Editing a nanobody against a HipA N-terminal subdomain 1 domain-containing protein

The target is a bacterial HipA N-terminal subdomain 1 domain-containing protein.

Target sequence: MKQAGIFVNDVFCGILTEDEEGFHFAYDKSYLERKDAAPVSPTMPLTQRQYDKEMMFPVFDGLIPEGWLLDIASSSWKINPRDRMSLLMACCKDCIGNISVKPMSHE

Starting nanobody, numbered sequentially along the chain: QVQLQESGGGLVQPGGSLRLSCAASGSNFKDYNYGWYRQDPGKGRELVALIYYDGGTLYAGSVKGRFTISRDNAKNTVYLEMSSLKPEDTAVYYCNAILYGRYRPVEDFWGQGTQVTVSS

All structures and binding effects described here are computed predictions, not measurements.

Problem: The binder's Y103, in CDR3, only grazes target E21. Is Y103->I predicted to undermine what the starting design does well?

Solution: No, it keeps pace. I103 makes no lasting contact, suggesting that the tyrosine adds little at this edge of the interface. The starting design remains the parent, the best design so far.

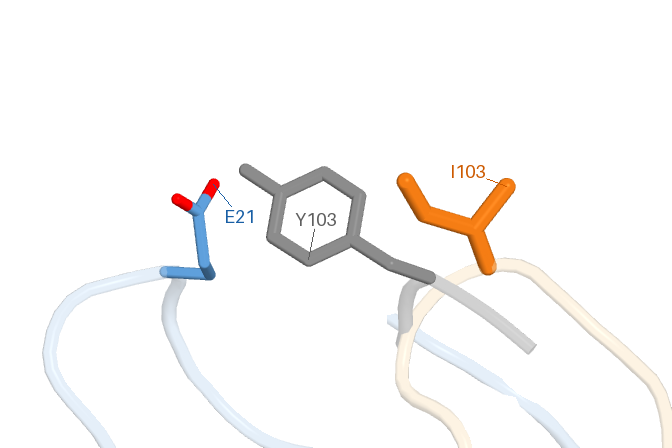
Y103->I near target E21, with the old side chain in gray, the new one in orange and the target in blue. Throughout, dashed lines are the polar contacts of just the one model drawn; a bond that most other predictions lack is treated as absent in the text.

Problem: The binder's D108, in CDR3, lies against target K29 and forms a salt bridge with target R49. What does D108->Y do to the predicted strength of the complex?

Solution: It weakens it, and the edit is dropped. Y108 still meets K29 and hydrogen-bonds to the backbone of target S30, but this apparently cannot replace the charge pairing with R49.

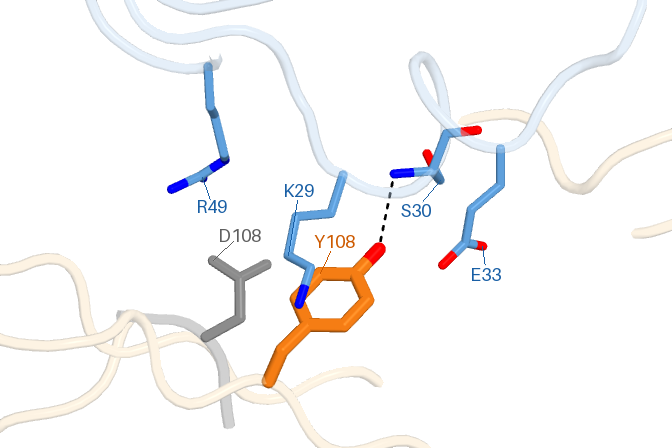
D108->Y with target K29, S30, E33 and R49.

Problem: D108->N puts a neutral amide in place of the binder's acid beside target K29 and R49. Is predicted binding preserved, improved or reduced?

Solution: Greatly reduced, and the variant cannot be placed reliably on the target. Asparagine has nearly the shape of aspartate, so this basic patch probably needs the negative charge itself. D108 stays.

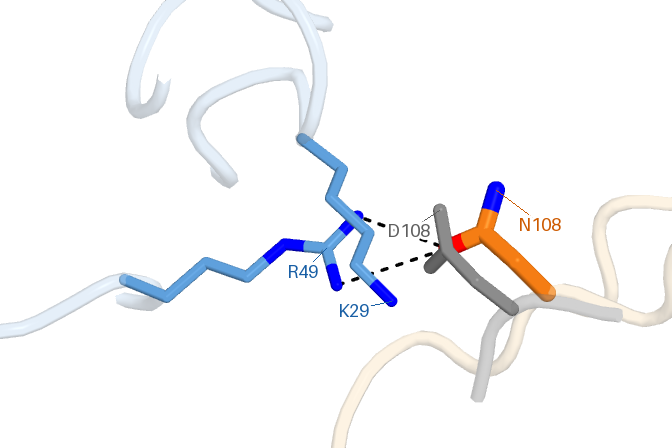
D108->N with target K29 and R49.

Problem: The binder's D54, in CDR2, brushes target H106. Does D54->Q undermine the parent's modelled binding?

Solution: No, it holds level. Q54 finds no steady partner, and losing so faint a contact seems to cost little. The parent is unchanged.

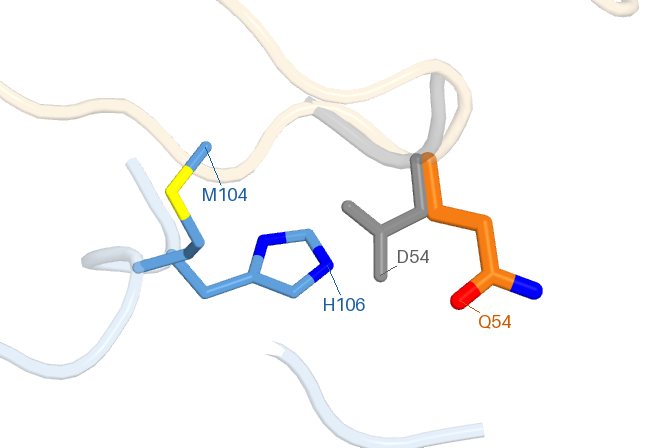
D54->Q near target M104 and H106.

Problem: The binder's Y52, in CDR2, rests against target Q3 and M104. What does Y52->N do to the computed strength of the complex?

Solution: It strengthens it, and this variant becomes the parent. N52 keeps the M104 contact and hydrogen-bonds to Q3. A short amide plausibly suits the target's glutamine better than a bulky ring, since both partners can donate and accept hydrogen bonds.

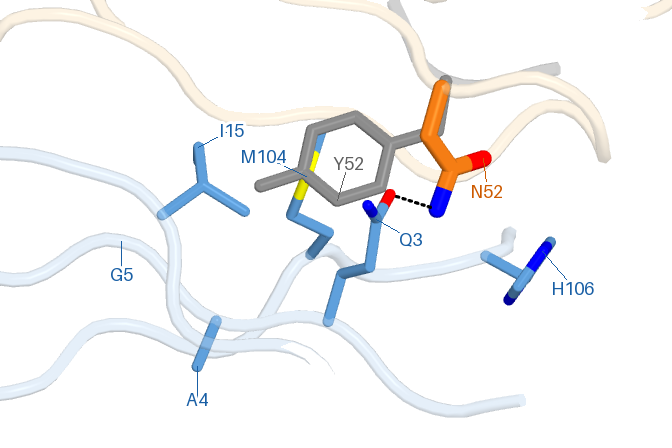
Y52->N with target Q3, G5 and M104.

Problem: In the binder's CDR2, L50 leans on target F12, N52 meets target Q3 and M104, and D54 now hydrogen-bonds to target H106. Is predicted binding preserved, improved or reduced following L50->I, N52->P and D54->F?

Solution: Reduced, so the parent stays. I50 touches F12 and M104, P52 keeps M104, and F54 turns to target M1 and Q3. These nonpolar side chains give up the hydrogen bonds to Q3 and H106, a likely cost, though no single edit can be blamed.

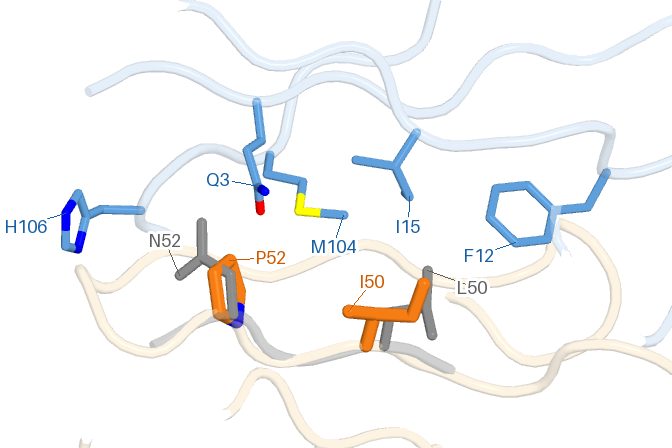
L50->I and N52->P with target Q3, F12 and M104.

Problem: The binder's I51 and G56, in CDR2, skim the target's tail around M104, while its Y100, in CDR3, covers target I15 and A26. Are I51->L, G56->P and Y100->D expected to undermine the parent's binding?

Solution: Yes, severely, and all are discarded. No trustworthy arrangement emerges, so contacts cannot explain the result. A charge on a nonpolar patch could be costly, as could a rigid proline in place of glycine.

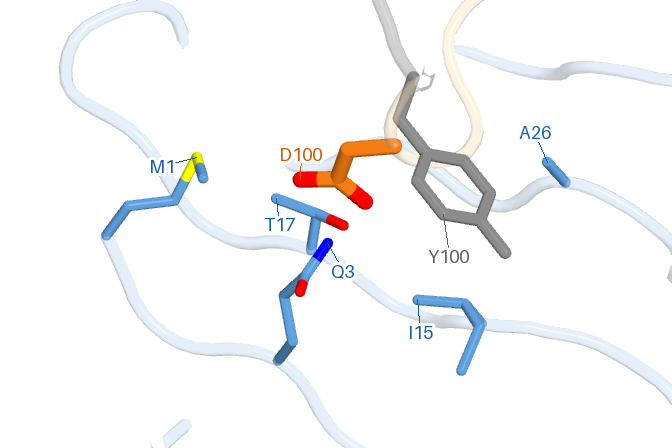
Y100->D near target I15, T17 and A26, with the variant laid onto the parent's pose.

Problem: The binder's L50 contacts target F12, while its N52 and D54 hydrogen-bond to target Q3 and H106. What do L50->N, N52->Y and D54->S do to the predicted strength of the complex?

Solution: They weaken it greatly, leaving its geometry uncertain, and the parent stands. The starting design docks with Y52, so that reversal alone is an unlikely explanation. A polar asparagine against the F12 ring is a reasonable suspect, but is not tested alone.

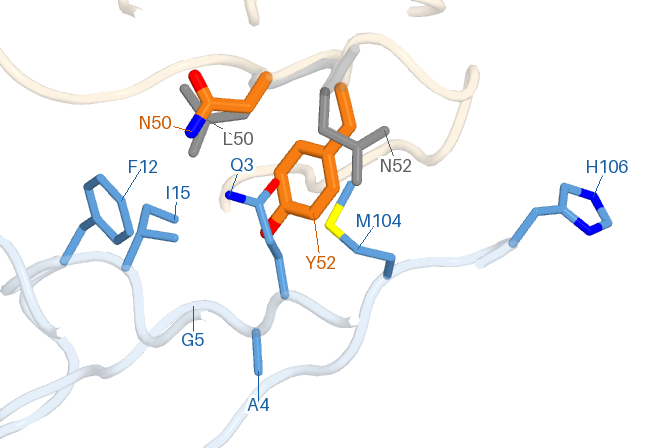
N52->Y and L50->N with target Q3, F12 and M104.

Problem: The binder's G55 lightly touches target S105 and H106, its Y100 covers target I15 and A26, and its Y103 grazes target E21. Is modelled binding preserved, improved or reduced following G55->S, Y100->V and Y103->L?

Solution: Preserved, and the parent stays. All the new side chains make only glancing contact, while binder L50 gains target M104. A large ring at position 100 therefore seems dispensable.

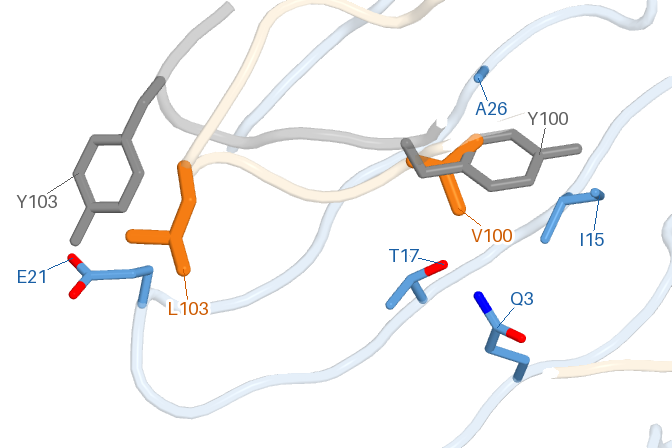
Y100->V and Y103->L with target I15, E21 and A26.

Problem: The binder's Y59, in CDR2, brushes target K102. In its CDR3, I98 brushes target R49 and Y100 covers target I15 and A26. Are Y59->F, I98->L and Y100->T predicted to undermine the parent's binding?

Solution: No, they build on it, and all are carried forward. F59 and L98 remain marginal, but T100 hydrogen-bonds to target Q50. Binder R102 gains a backbone hydrogen bond to target D19 and contact with target E20, and binder L50 reaches target M104. A small hydroxyl side chain may let CDR3 settle more closely, although the edits share the credit.

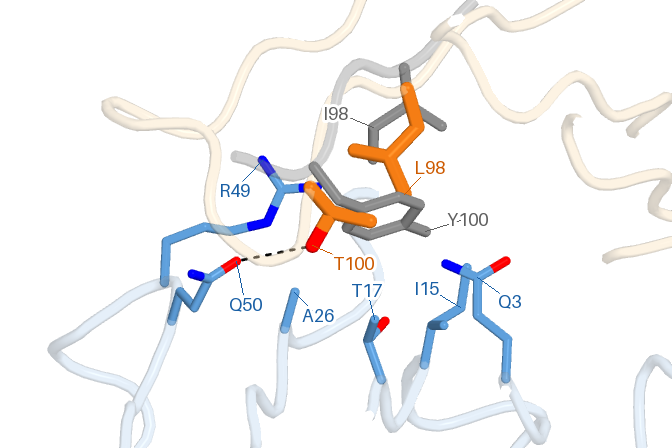
Y100->T and I98->L with target I15, R49 and Q50.

Problem: The binder's Y34, in CDR1, has no regular partner. In its CDR2, Y53 rests on target M1, and T57 only skims target P103, M104 and S105. What do Y34->R, Y53->V and T57->I do to the computed strength of the complex?

Solution: They strengthen it, giving a new parent. R34 has no partner either, V53 keeps M1, and binder N52 now reaches M1 too. I57 pairs backbone to backbone with S105, as T57 does in the starting design. Better seating of CDR2 may explain the gain, but no edit is isolated.

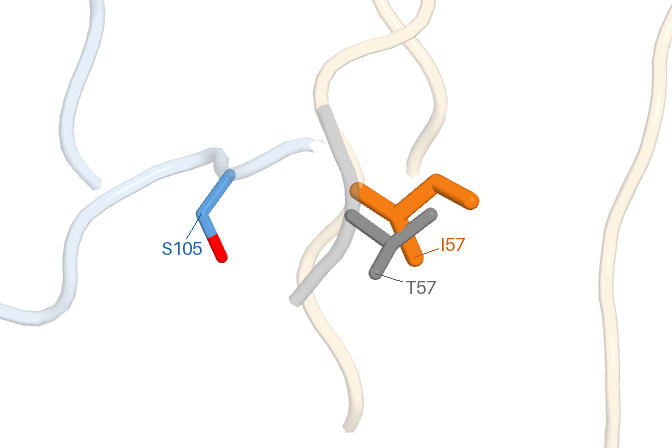
T57->I beside target S105.

Problem: The binder's R104, in CDR3, forms a salt bridge with target D52. Is predicted binding preserved, improved or reduced following R104->K?

Solution: Preserved. K104 makes the same bridge, so either positive side chain appears to serve. The parent keeps R104.

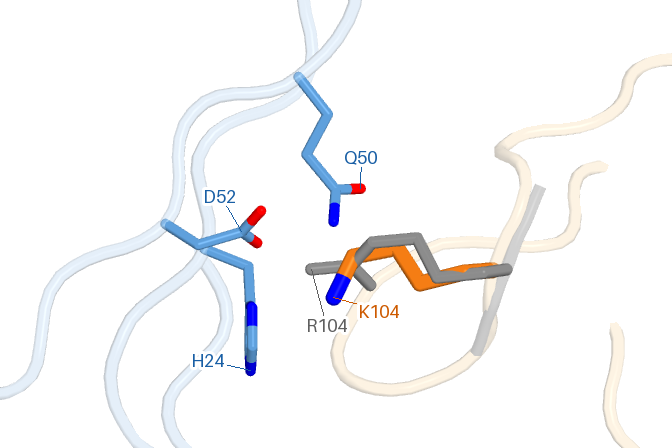
R104->K with target H24, Q50 and D52.

Problem: The binder's G101, in CDR3, makes a backbone hydrogen bond to target Q50. Does G101->P undermine the parent's modelled binding?

Solution: Yes, it does, and G101 stays. P101 keeps that bond, but its neighbors T100 and R102 lose theirs to target Q50 and D19, and binder N52 leaves target M1. Proline's ring probably constrains the loop in a less favorable shape.

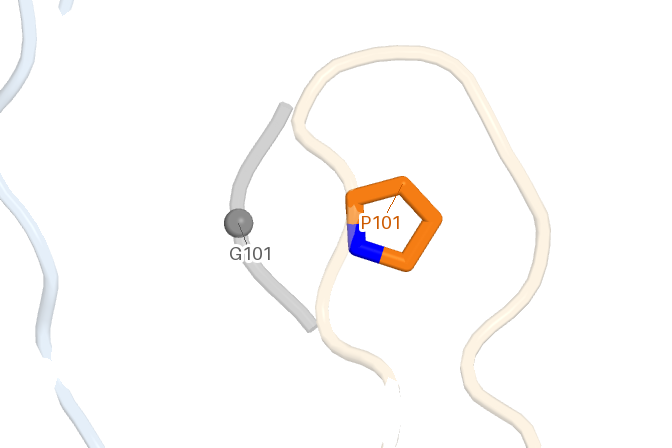
G101->P, with the old binder laid onto the new pose.

Problem: The binder's N52 meets target M1, Q3 and M104, its L98 grazes target I15 and R49, and its G101 bonds to target Q50. What do N52->T, L98->Y and G101->T do to the predicted strength of the complex?

Solution: They weaken it greatly and are dropped. The hydrogen bonds at 52 and 101 survive, and Y98 stays marginal. However, binder N33 loses its bond to Q3, binder L50 leaves target F12, and binder positions 52 and 53 leave M1. This suggests a poorer overall fit, with no clear culprit.

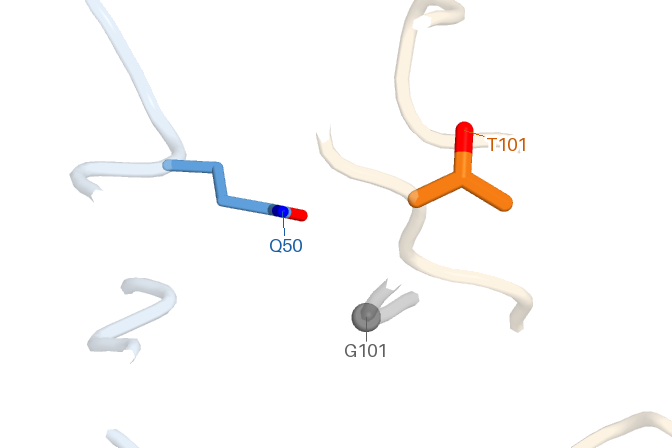
G101->T near target Q50, with the old binder laid onto the new pose.

Problem: The binder's N52, I57 and T100 hydrogen-bond to target Q3, S105 and Q50, respectively. Is expected binding preserved, improved or reduced following the reversals N52->Y, I57->T and T100->Y?

Solution: Greatly reduced, so the parent stands. T57 keeps the S105 pairing and Y52 bonds to the backbone of target G5, but the bonds from 52 to Q3 and from 100 to Q50 vanish. Binder R102 also leaves target D19. Small polar residues seem to fit these sites better than tyrosines.

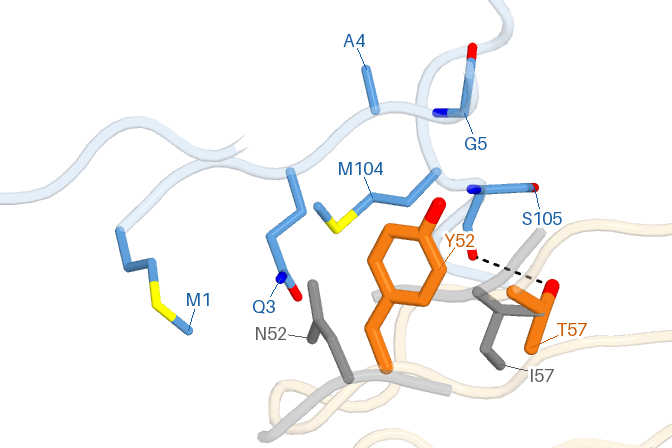
N52->Y and I57->T with target Q3, G5, M104 and S105.

Problem: In the binder's CDR3, G101 bonds to target Q50, R102 lies along target D19 to E21 with a salt bridge to E20, and R104 pairs with target D52. Are G101->L, R102->M and R104->H predicted to undermine the parent's binding?

Solution: No, they keep pace, and the parent stays. Both salt bridges go, as does the bond from binder T100 to Q50, though L101 keeps its own. M102 settles against target E21, G22, H24 and D52, and binder T100 and Y103 gain backbone hydrogen bonds to H24 and D52. These contacts apparently compensate.

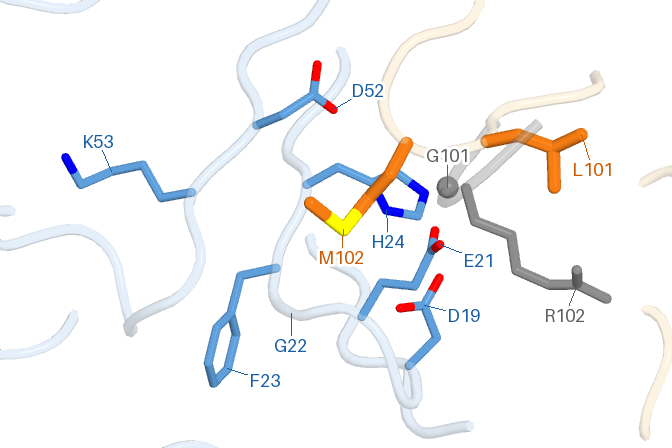
R102->M and G101->L with target E21, G22, H24 and D52.

Problem: The binder's L58, in CDR2, sits against target F7 and K102, its G101 bonds to target Q50, and its R102 engages target D19 to E21. What do L58->Y, G101->Y and R102->N do to the modelled strength of the complex?

Solution: They weaken it greatly and are discarded. The binder shifts, Y58 moves to target A4, G5 and M104, and neither Y101 nor N102 holds the target. Bulk at 58 may displace the binder, or the CDR3 edits may release it; the variant cannot separate these causes.

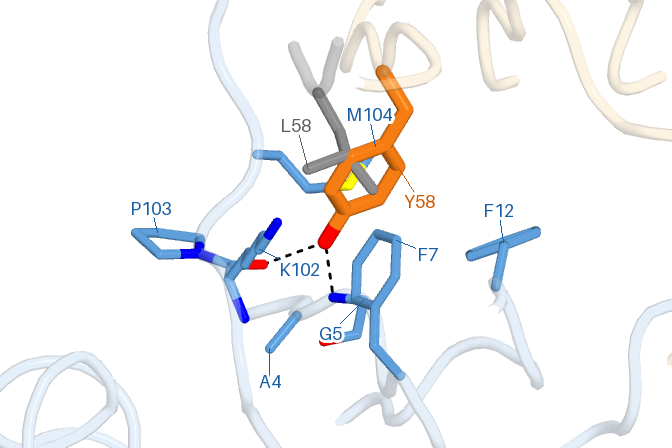
L58->Y with target G5, F7, K102 and M104.

Problem: The binder's I51 skims target M104, its G101 bonds to target Q50, and its D108 pairs with target R49. Is predicted binding preserved, improved or reduced following I51->V, G101->P and D108->S?

Solution: Greatly reduced, and the parent stays. V51 and P101 keep the old contacts, but S108 loses the salt bridge, and the binder loosens around target M1 and Q3. This fits the separate setbacks from proline at 101 and from removing the charge at 108.

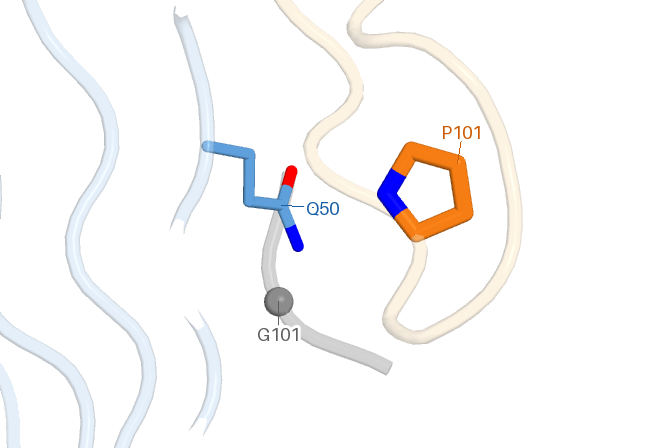
G101->P near target Q50, with the old binder laid onto the new pose.

The best design overall carries Y34->R, Y52->N, Y53->V, T57->I, Y59->F, I98->L and Y100->T. It has a confidently modelled interface and is predicted to bind far better than the start.

Final sequence: QVQLQESGGGLVQPGGSLRLSCAASGSNFKDYNRGWYRQDPGKGRELVALINVDGGILFAGSVKGRFTISRDNAKNTVYLEMSSLKPEDTAVYYCNALLTGRYRPVEDFWGQGTQVTVSS

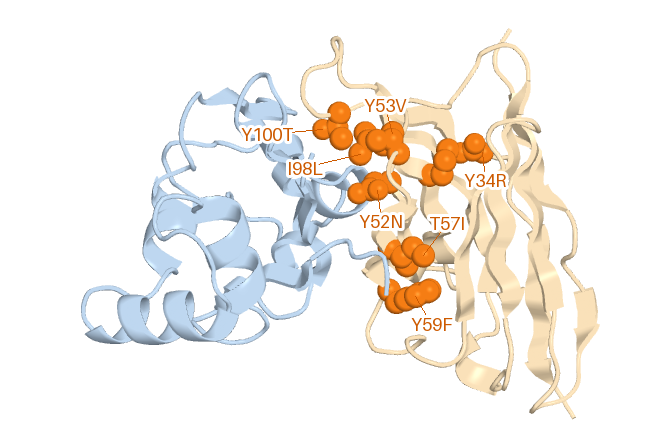
The whole final complex, with the target in pale blue, the binder in pale orange and the changed side chains as orange spheres.

For this target, the predictions most clearly favor a negative charge at binder 108, facing target R49, and asparagine at binder 52, bonding to target Q3. The favored design also sets nonpolar L47, L50, V53 and L58 against the target's F12, M104, M1 and F7, and pairs the backbone of 57 with target S105. Its N33 and Y37 hydrogen-bond to target Q3 and D28, though neither is tested by an edit.

In CDR3, the predictions favor a small polar threonine at 100 beside target Q50, on evidence from combined edits. Positive side chains at binder 102 and 104 suit target E20 and D52, but other contacts can stand in for them, and binder 103 is tolerant. They disfavor neutralizing 108, proline at 101 and tyrosine at 52. Less certainly, they argue against a polar residue at 50, an acid at 100 and a bulky ring at 58.